How mutations in a two-helix minibinder change its predicted grip on an RNA-processing enzyme

The surface this binder covers is mixed in character. Two strand stretches joined by a short loop run along one side, the face of a helix lies on the other, and leucines, valines and alanines sit among charged residues of both signs. The target is RNA 2',3'-cyclic phosphodiesterase from Burkholderiales, and the binder is a minibinder of 63 residues. The structures and binding effects described here all come from computation, not from experiment.

Target sequence: MSVPSVQPDPWPAARSGRDGMRLFFALWPQPSVRAALMQHAGQWRFSAPARPTPSDKLHLTLLFMDGVPESSLQVLADIGQHIAAQAPGFRLQLDTAALWPRGGIAHLAPSQPPRELASLRQALLDAVRQAGVPHDARAFRPHVTLARRAQAARPPEAFVPVVWLADALSLAQSVLGSGRYAVLDNWRLAQGR
Starting binder sequence: DDEELEQLRGVLLSILTVMAELLADYAAEAARNGAGSPAAQDYLREYLQMARIYLFVYNRHRR

Folding the sequences together gives this model.
Amino acid sequence: MSVPSVQPDPWPAARSGRDGMRLFFALWPQPSVRAALMQHAGQWRFSAPARPTPSDKLHLTLLFMDGVPESSLQVLADIGQHIAAQAPGFRLQLDTAALWPRGGIAHLAPSQPPRELASLRQALLDAVRQAGVPHDARAFRPHVTLARRAQAARPPEAFVPVVWLADALSLAQSVLGSGRYAVLDNWRLAQGR
Amino acid sequence: DDEELEQLRGVLLSILTVMAELLADYAAEAARNGAGSPAAQDYLREYLQMARIYLFVYNRHRR
């Protein structure tokens, strides 16, 4: 049985050079889910130099896009709006607490991602690729990052899974390095009316 | 509709919050290393980009 590989944070260190925006499509938790994620994070044992994710920055990234020209904002917003109108909401059960050693990424993940999550991610990927927008096409590993630089952290031995009734898609920007995010648009998923 | 207006207000507030943070970072960097430092200029550039994004979001949802 292989050790899970470390997946780097979708927002790498502050870019040198420049050009383009760092954008992502994501699920952003409602306040009740955010509170449940924070309660779960409190069951971990974090110590310096770990950097816990602030509550307002907890999210699940669907598709990361680096080097995006500002001129692509319109087509990306159109993609998000259109796909969200056709994508059903779904129940996401975050039941796996683990650590990716590279970067010390403490995270929650679903052991059995719902089909709807995978379909939503694939629809976004296909549309973004067809629009010619730079993007990260690596294998989808859905997760919520709880802390970075947490190599010494220990997950709880047992915990109540965090249930998230996902009902909205967001387009967001990672501004000037890690940890600073602006939500640029939100759309209700089809069952969220 | 009221739900869509409230969602738009939340998005615009998110953008304004990031703009305020960038301006604070700019001021701290300018005080430390001068306004012409590469980092200060990066914060200013990102601030101006966010201002354009604010207008993009506002205009996209204007009815």
């Amino acid at each position: 049985m292989s050790v899970p590989s470390v997946q780097p944070d979708p927002w790498p260190a502050a870019r040198s050079g420049r050009d383009g925006m760092r954008l992502f499509f994501a699920l952003w938790p409602q306040p009740s889910v955010r509170a449940a994620l924070m309660q779960h994070a409190g069951q971990w044992r974090f110590s310096a130099p770990a950097r816990p994710t602030p509550s307002d920055k907890l999210h699940l990234t669907l598709l990361f896009m680096d080097g995006v020209p500002e001129s692509s904002l319109q087509v990306l917003a159109d993609i998000g709006q259109h796909i969200a109108a056709q994508a059903p909401g779904f129940r996401l059960q975050l039941d796996t607490a683990a650590l990716w050693p590279r970067g010390g990424i403490a995270h929650l993940a679903p052991s059995q991602p719902p089909r709807e999550l995978a379909s939503l991610r694939q629809a976004l990927l296909d549309a973004v690729r067809q629009a010619g927008v730079p993007h990260d096409a690596r294998a989808f590993r859905p997760h919520v990052t709880l802390a970075r630089r947490a190599q010494a952290a220990r997950p709880p031995e047992a915990f109540v899974p965090v249930v998230w009734l996902a009902d909205a898609l967001s387009l967001a920007q990672s501004v000037l390095g890690s940890g600073r995010y602006a939500v640029l648009d939100n759309w209700r998923l089809a069952q969220g009316r | 509709d009221d739900e869509e207006l409230e969602q738009l207000r939340g998005v615009l507030l998110s953008i304004l919050t990031v703009m305020a943070e960038l301006l604070a970072d700019y001021a701290a960097e300018a005080a430390r290393n001068g306004a012409g430092s590469p980092a200060a200029q990066d914060y200013l550039r990102e601030y101006l980009q966010m201002a354009r994004i604010y207008l993009f979001v506002y205009n996209r949802h204007r009815r």

Two binder helices make the starting interface. On helix 1, E3 forms a salt bridge with target R188, V11 and I15 cover the target's V183–D185 stretch, and E21 and D25 both pair with target R180. On helix 2, Q49 and R52 reach target E70, I53 sits against target M21 and L184, F56 covers target L73 and Q74, and R60 meets target A77, D78, Q81 and D185. Each mutant below is compared with the incumbent, the best design so far, and replaces it only if it is predicted to bind better.

The first mutant is D42Q+V57R, both on helix 2. In the incumbent, D42 only grazes target L176 and V57 only grazes target L184. Predicted affinity is essentially unchanged, so the incumbent stays. R57 does gain a salt bridge and packing with target D185, plus an H-bond to the backbone of L184, while Q42 adds nothing firm. Nearby H61 loses its H-bond to D185, which may offset part of the gain.

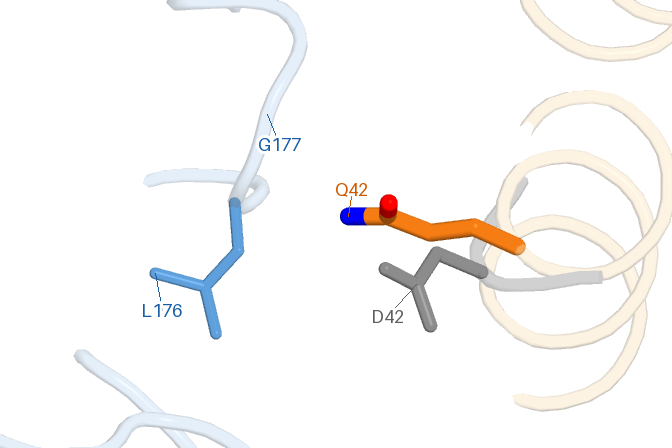
Close-up of D42Q near target L176 and G177, with the old side chain in gray, the new one in orange and the target's residues in blue. Here and below, any dashes link polar atoms that lie close in one sampled model; the description keeps to bonds found in a majority of the models.

Next comes D25I+Y43V. D25, on helix 1, forms a salt bridge with target R180, and Y43, on helix 2, lies against target L176. The predicted effect is again close to neutral, and the incumbent is kept. I25 now rests on R180 without a charge pair, and V43 has only slight contact with L176. Perhaps the nonpolar contact of I25 makes up for some of the lost charge pairing.

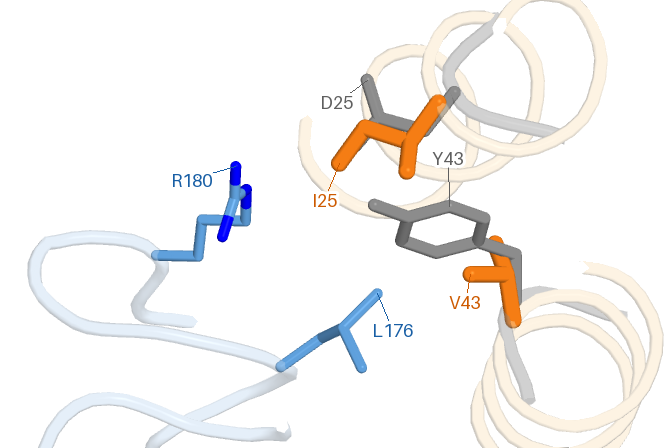
Close-up of D25I and Y43V with target L176 and R180.

The S14D+F56R mutant changes one residue on each helix. S14 makes an H-bond to the backbone of target V183, and F56 packs against target L73 and Q74. The predicted effect is strongly negative, and the incumbent remains. D14 has no lasting contact, R56 keeps only L73, and V11 loses V183 and D185. A likely factor is that a charged side chain suits the largely uncharged L73/Q74 patch less well than an aromatic ring, though S14D may share the blame.

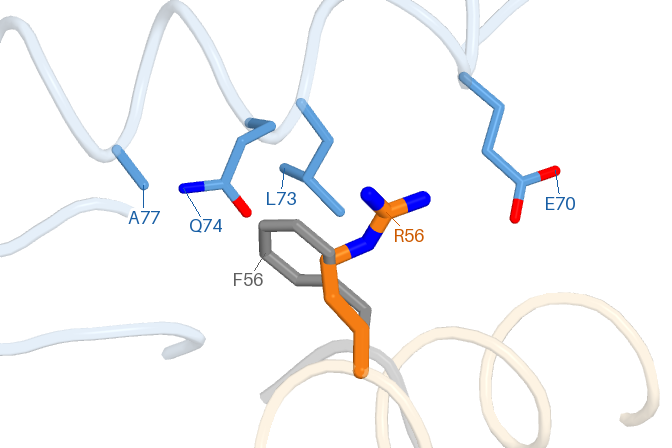
Close-up of F56R with target E70, L73, Q74 and A77.

R60H+H61Y alters two neighbors near the end of helix 2. R60 has salt bridges with target D78 and D185, an H-bond to Q81, and both packing and an H-bond to the backbone at A77; H61 has an H-bond to D185. This mutant is expected to reduce affinity greatly, so it is set aside. H60 finds only an H-bond to target Q74, and Y61 finds nothing stable. The lost charge pairs may matter, but V11 also loses contacts with V183 and D185, so the cause can't be assigned to one residue.

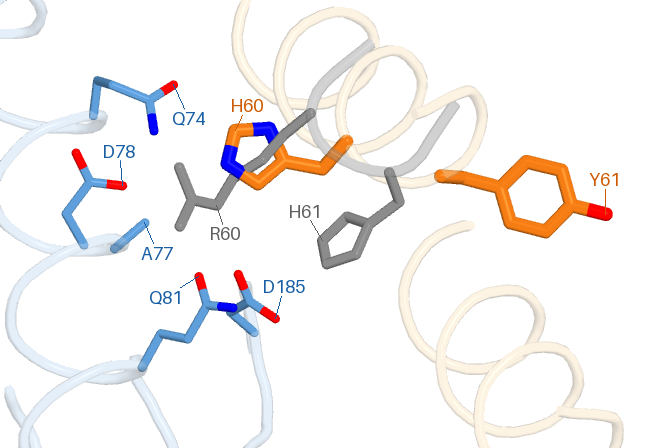
Close-up of R60H and H61Y with target Q74, A77, D78, Q81 and D185.

In I53V+F56R, both mutations are on helix 2. I53 fits against target M21 and L184, while F56 covers L73 and Q74. Predicted affinity decreases, clearly though not drastically, and the incumbent holds. V53 keeps L184 but loses M21, and R56 keeps only L73. Both changes remove nonpolar surface from the interface, which plausibly explains the loss without showing how it divides between them.

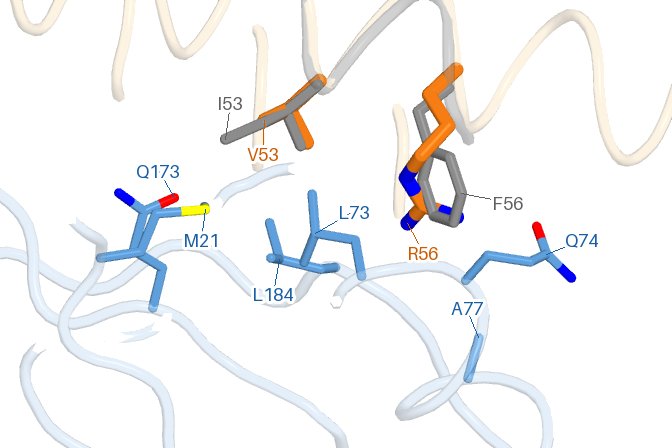
Close-up of I53V and F56R with target M21, L73, Q74, A77, Q173 and L184.

V11I+F56W enlarges one side chain on each helix. V11 touches target V183, L184 and D185; F56 touches L73 and Q74. The predicted effect is positive, and both mutations carry forward into the new incumbent. I11 meets the same three residues as before, while W56 keeps L73, reaches A77 and makes an H-bond to Q74. Tryptophan's larger aromatic surface and its polar N–H group probably help, but I11 may contribute too.

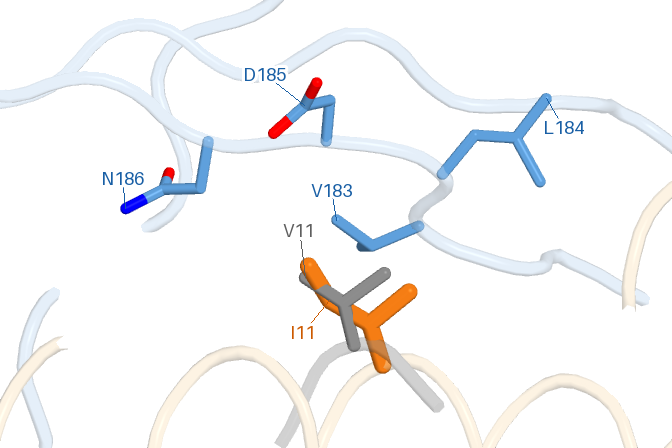
Close-up of V11I with target V183, L184, D185 and N186.

The next mutant, L22E+E46D+V57R, brings back a mutation seen earlier. L22, on helix 1, packs against target V175; E46, on helix 2, rests on L176; V57 has only slight contact with L184. Predicted affinity increases, and all three mutations join the incumbent. E22 pairs with target R180 and makes an H-bond to S178, D46 makes an H-bond to the backbone of G177 and touches V175, and R57 again pairs with D185. New pairings between opposite charges are the likeliest source of the gain, though the three mutations can't be separated.

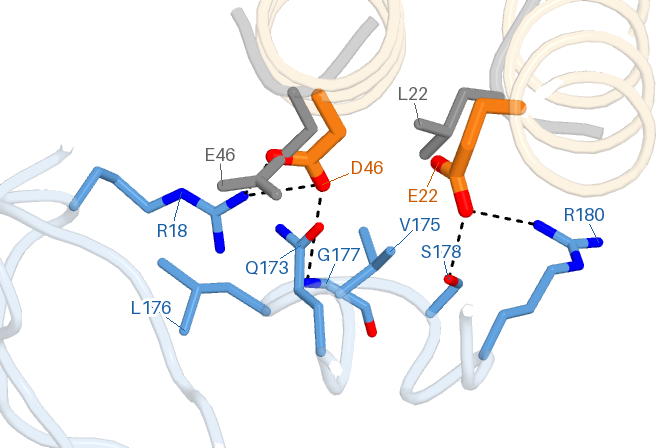
Close-up of E46D and L22E with target R18, Q173, V175, L176, G177, S178 and R180.

E22A+I53L+R57V tests three of the incumbent's contact residues. E22 holds target R180 and S178, I53 covers M21 and L184, and R57 pairs with D185 and reaches the L184 backbone. A predicted loss follows, and the incumbent is unchanged. A22 has no stable contact and V57 keeps only packing on L184, whereas L53 retains its neighbors and adds L73. The extra leucine contact evidently does not make up for the rest, and losing two charge pairs is a reasonable explanation.

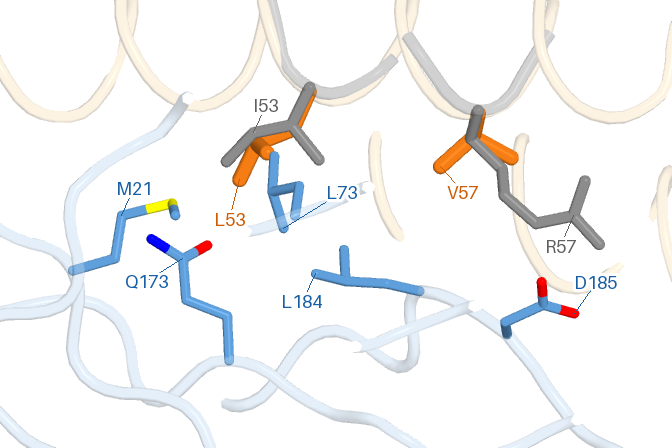
Close-up of I53L and R57V with target M21, L73, Q173, L184 and D185.

E22Y+Q49Y+W56R also changes three contact residues. E22 pairs with target R180, Q49 makes H-bonds to E70 and Q173, and W56 covers L73, Q74 and A77 with an H-bond to Q74. The mutant is expected to reduce affinity severely, and the incumbent stays. The model does not settle on a reliable placement for the new side chains, so no contacts can explain the drop, and its size can't be divided among the three mutations.

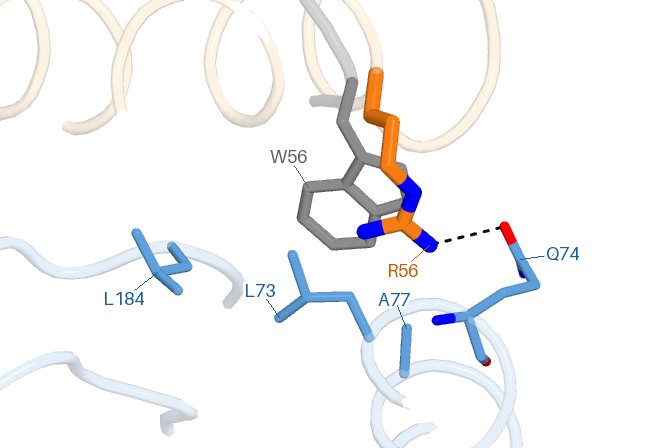
Close-up of W56R with target L73, Q74, A77 and L184.

With S14W+D42Q, the focus returns to helix 1 and the start of helix 2. S14 now has only light contact with target A182 and V183, and D42 has no steady partner. The predicted effect is positive, so both mutations are carried forward. W14 spreads over target W28, Y181, A182 and V183 and makes an H-bond to the backbone of Y181, while Q42 only skims L176 and G177. The large new aromatic contact probably accounts for most of the gain, although D42Q is not tested alone.

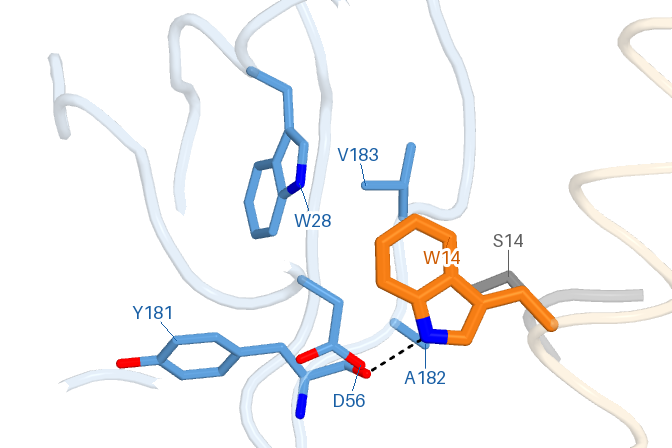
Close-up of S14W with target W28, D56, Y181, A182 and V183.

D25Q+R57H replaces two charged residues. D25 forms a salt bridge with target R180; R57 pairs with D185 and makes an H-bond to the L184 backbone. Predicted affinity falls sharply, and the incumbent survives. Q25 has no steady contact, and H57 keeps the L184 H-bond but loses D185. Histidine is smaller than arginine and usually less charged, which fits the lost pairing; the changes at E22 and R60, which also lose contacts, may add to the damage.

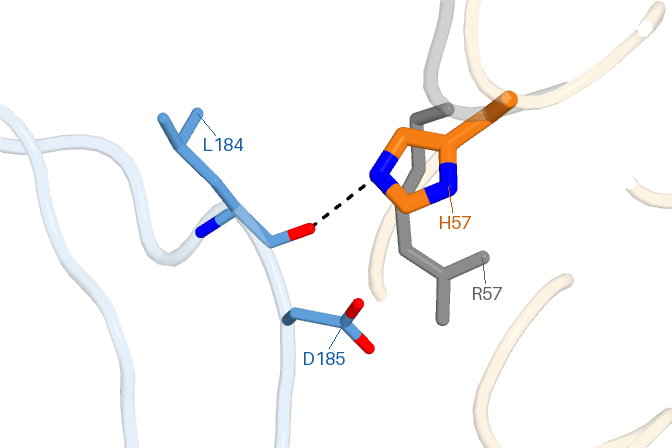
Close-up of R57H with target L184 and D185.

Q7L+D25E+W56E spans both helices. Q7 packs against target N186, D25 pairs with R180, and W56 covers L73, Q74 and A77. The predicted effect is strongly negative, and the incumbent stays in place. The mutated residues have no dependable modelled positions, so the contacts leave the result unexplained. Replacing a broad aromatic ring with a negative charge at 56 is one plausible contributor.

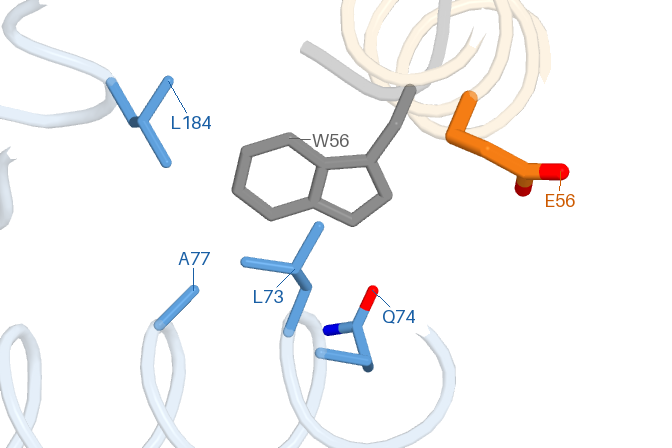
Close-up of W56E with target L73, Q74, A77 and L184.

E3D+W56R pairs a conservative mutation with a drastic one. E3 forms a salt bridge with target R188, and W56 makes its usual contacts with L73, Q74 and A77. Affinity is predicted to drop, and the incumbent is retained. D3 keeps the R188 salt bridge, but R56 has only a faint contact with L73. That points toward the lost aromatic surface at 56, though contacts also shift at V18, I53 and R60.

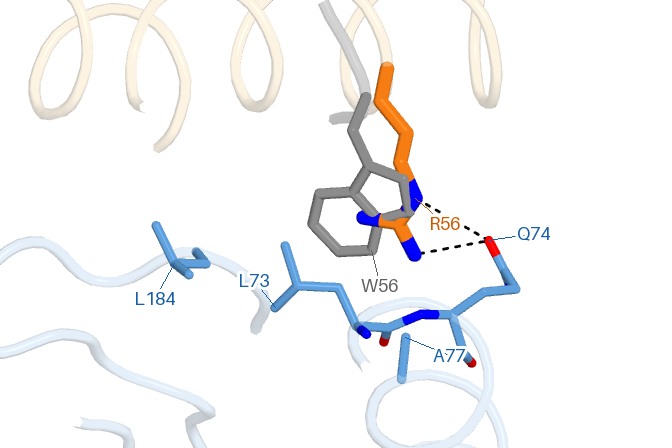
Close-up of W56R with target L73, Q74, A77 and L184.

M50L+R60T changes two helix 2 residues. M50 lightly touches target Q173, V175 and A182, while R60 packs on A77, pairs with D78 and D185, and makes an H-bond to Q81. The predicted effect is about neutral, and the incumbent is not replaced. L50 packs more firmly on V175, but T60 only brushes Q74. Better nonpolar contact at 50 may offset the loss at 60; the contacts alone do not show why so much can be given up at so little predicted cost.

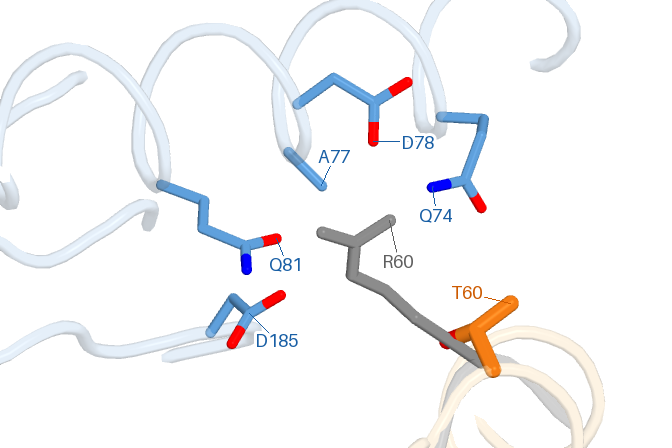
Close-up of R60T with target Q74, A77, D78, Q81 and D185.

I15V+Y43R+D46L touches both helices. I15 packs on target L184, Y43 has slight contact with S178, and D46 packs on V175 and makes an H-bond to the G177 backbone. A large predicted loss results, and the incumbent stands. No trustworthy placement emerges for the new side chains. Leucine can't replace aspartate's side-chain H-bond, which may matter, but the contacts do not settle the cause.

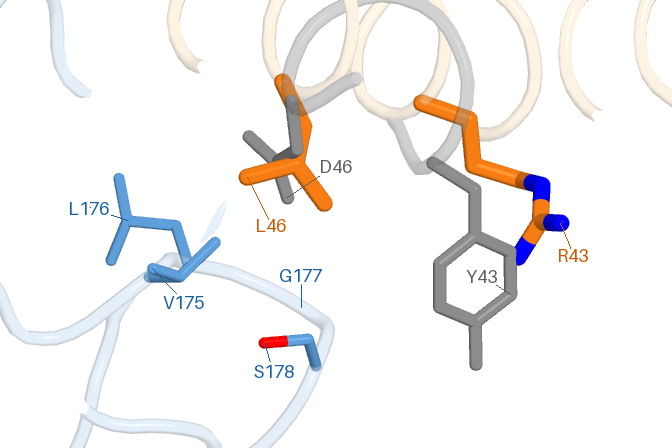
Close-up of D46L and Y43R with target V175, L176, G177 and S178.

In E22M+R57N, two charged residues become neutral. E22 pairs with target R180 and makes an H-bond to S178; R57 pairs with D185 and makes an H-bond to the L184 backbone. The mutant is expected to weaken binding greatly, and the incumbent is kept. M22 packs on V175, and N57 keeps only the L184 H-bond. Losing a charge opposite R180 and another opposite D185 is the simplest explanation.

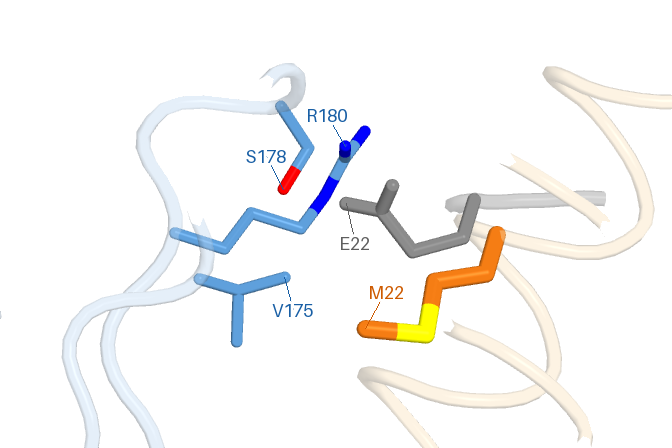
Close-up of E22M with target V175, S178 and R180.

The best design overall is therefore the incumbent that carries V11I, S14W, L22E, D42Q, E46D, F56W and V57R. It is predicted to bind far better than the starting design.

Final binder sequence: DDEELEQLRGILLWILTVMAEELADYAAEAARNGAGSPAAQQYLRDYLQMARIYLWRYNRHRR

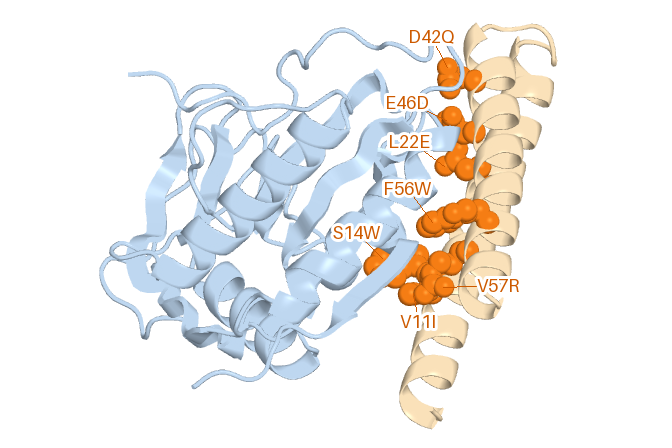
The whole final complex, with the target in pale blue, the binder in pale orange and the side chains that differ from the start as orange spheres.

What does this target want from a binder? The predictions favor a broad aromatic residue at 56, against target L73, Q74 and A77. Tryptophan is part of a gain there, and every mutant with arginine or glutamate at 56 is predicted to be worse, though always alongside other mutations. At 14, tryptophan appears to suit the patch around W28 and Y181–V183, while aspartate appears only in a poor combination.

Charge should match its surroundings. Glutamate at 22 faces target R180, and arginine at 57 faces D185; both enter together in a gain, and the mutants that remove either one are predicted to lose affinity. Still, V57R with D42Q is neutral at first, so its value may depend on context. Aspartate at 46 suits the G177 backbone, but its benefit is not isolated either.

Medium-sized nonpolar side chains fit at 11, 15 and 53, near L184. Isoleucine is the safest choice at 53, since valine and leucine both occur only in weaker mutants. Positions 25 and 60 call for caution: D25I and R60T are each tolerated in one pairing, while other changes there accompany large losses. The broad advice is to cover the nonpolar patches with large or well-fitted side chains, place opposite charges by R180 and D185, and avoid putting a charge at 56 or removing the charges at 22 and 57.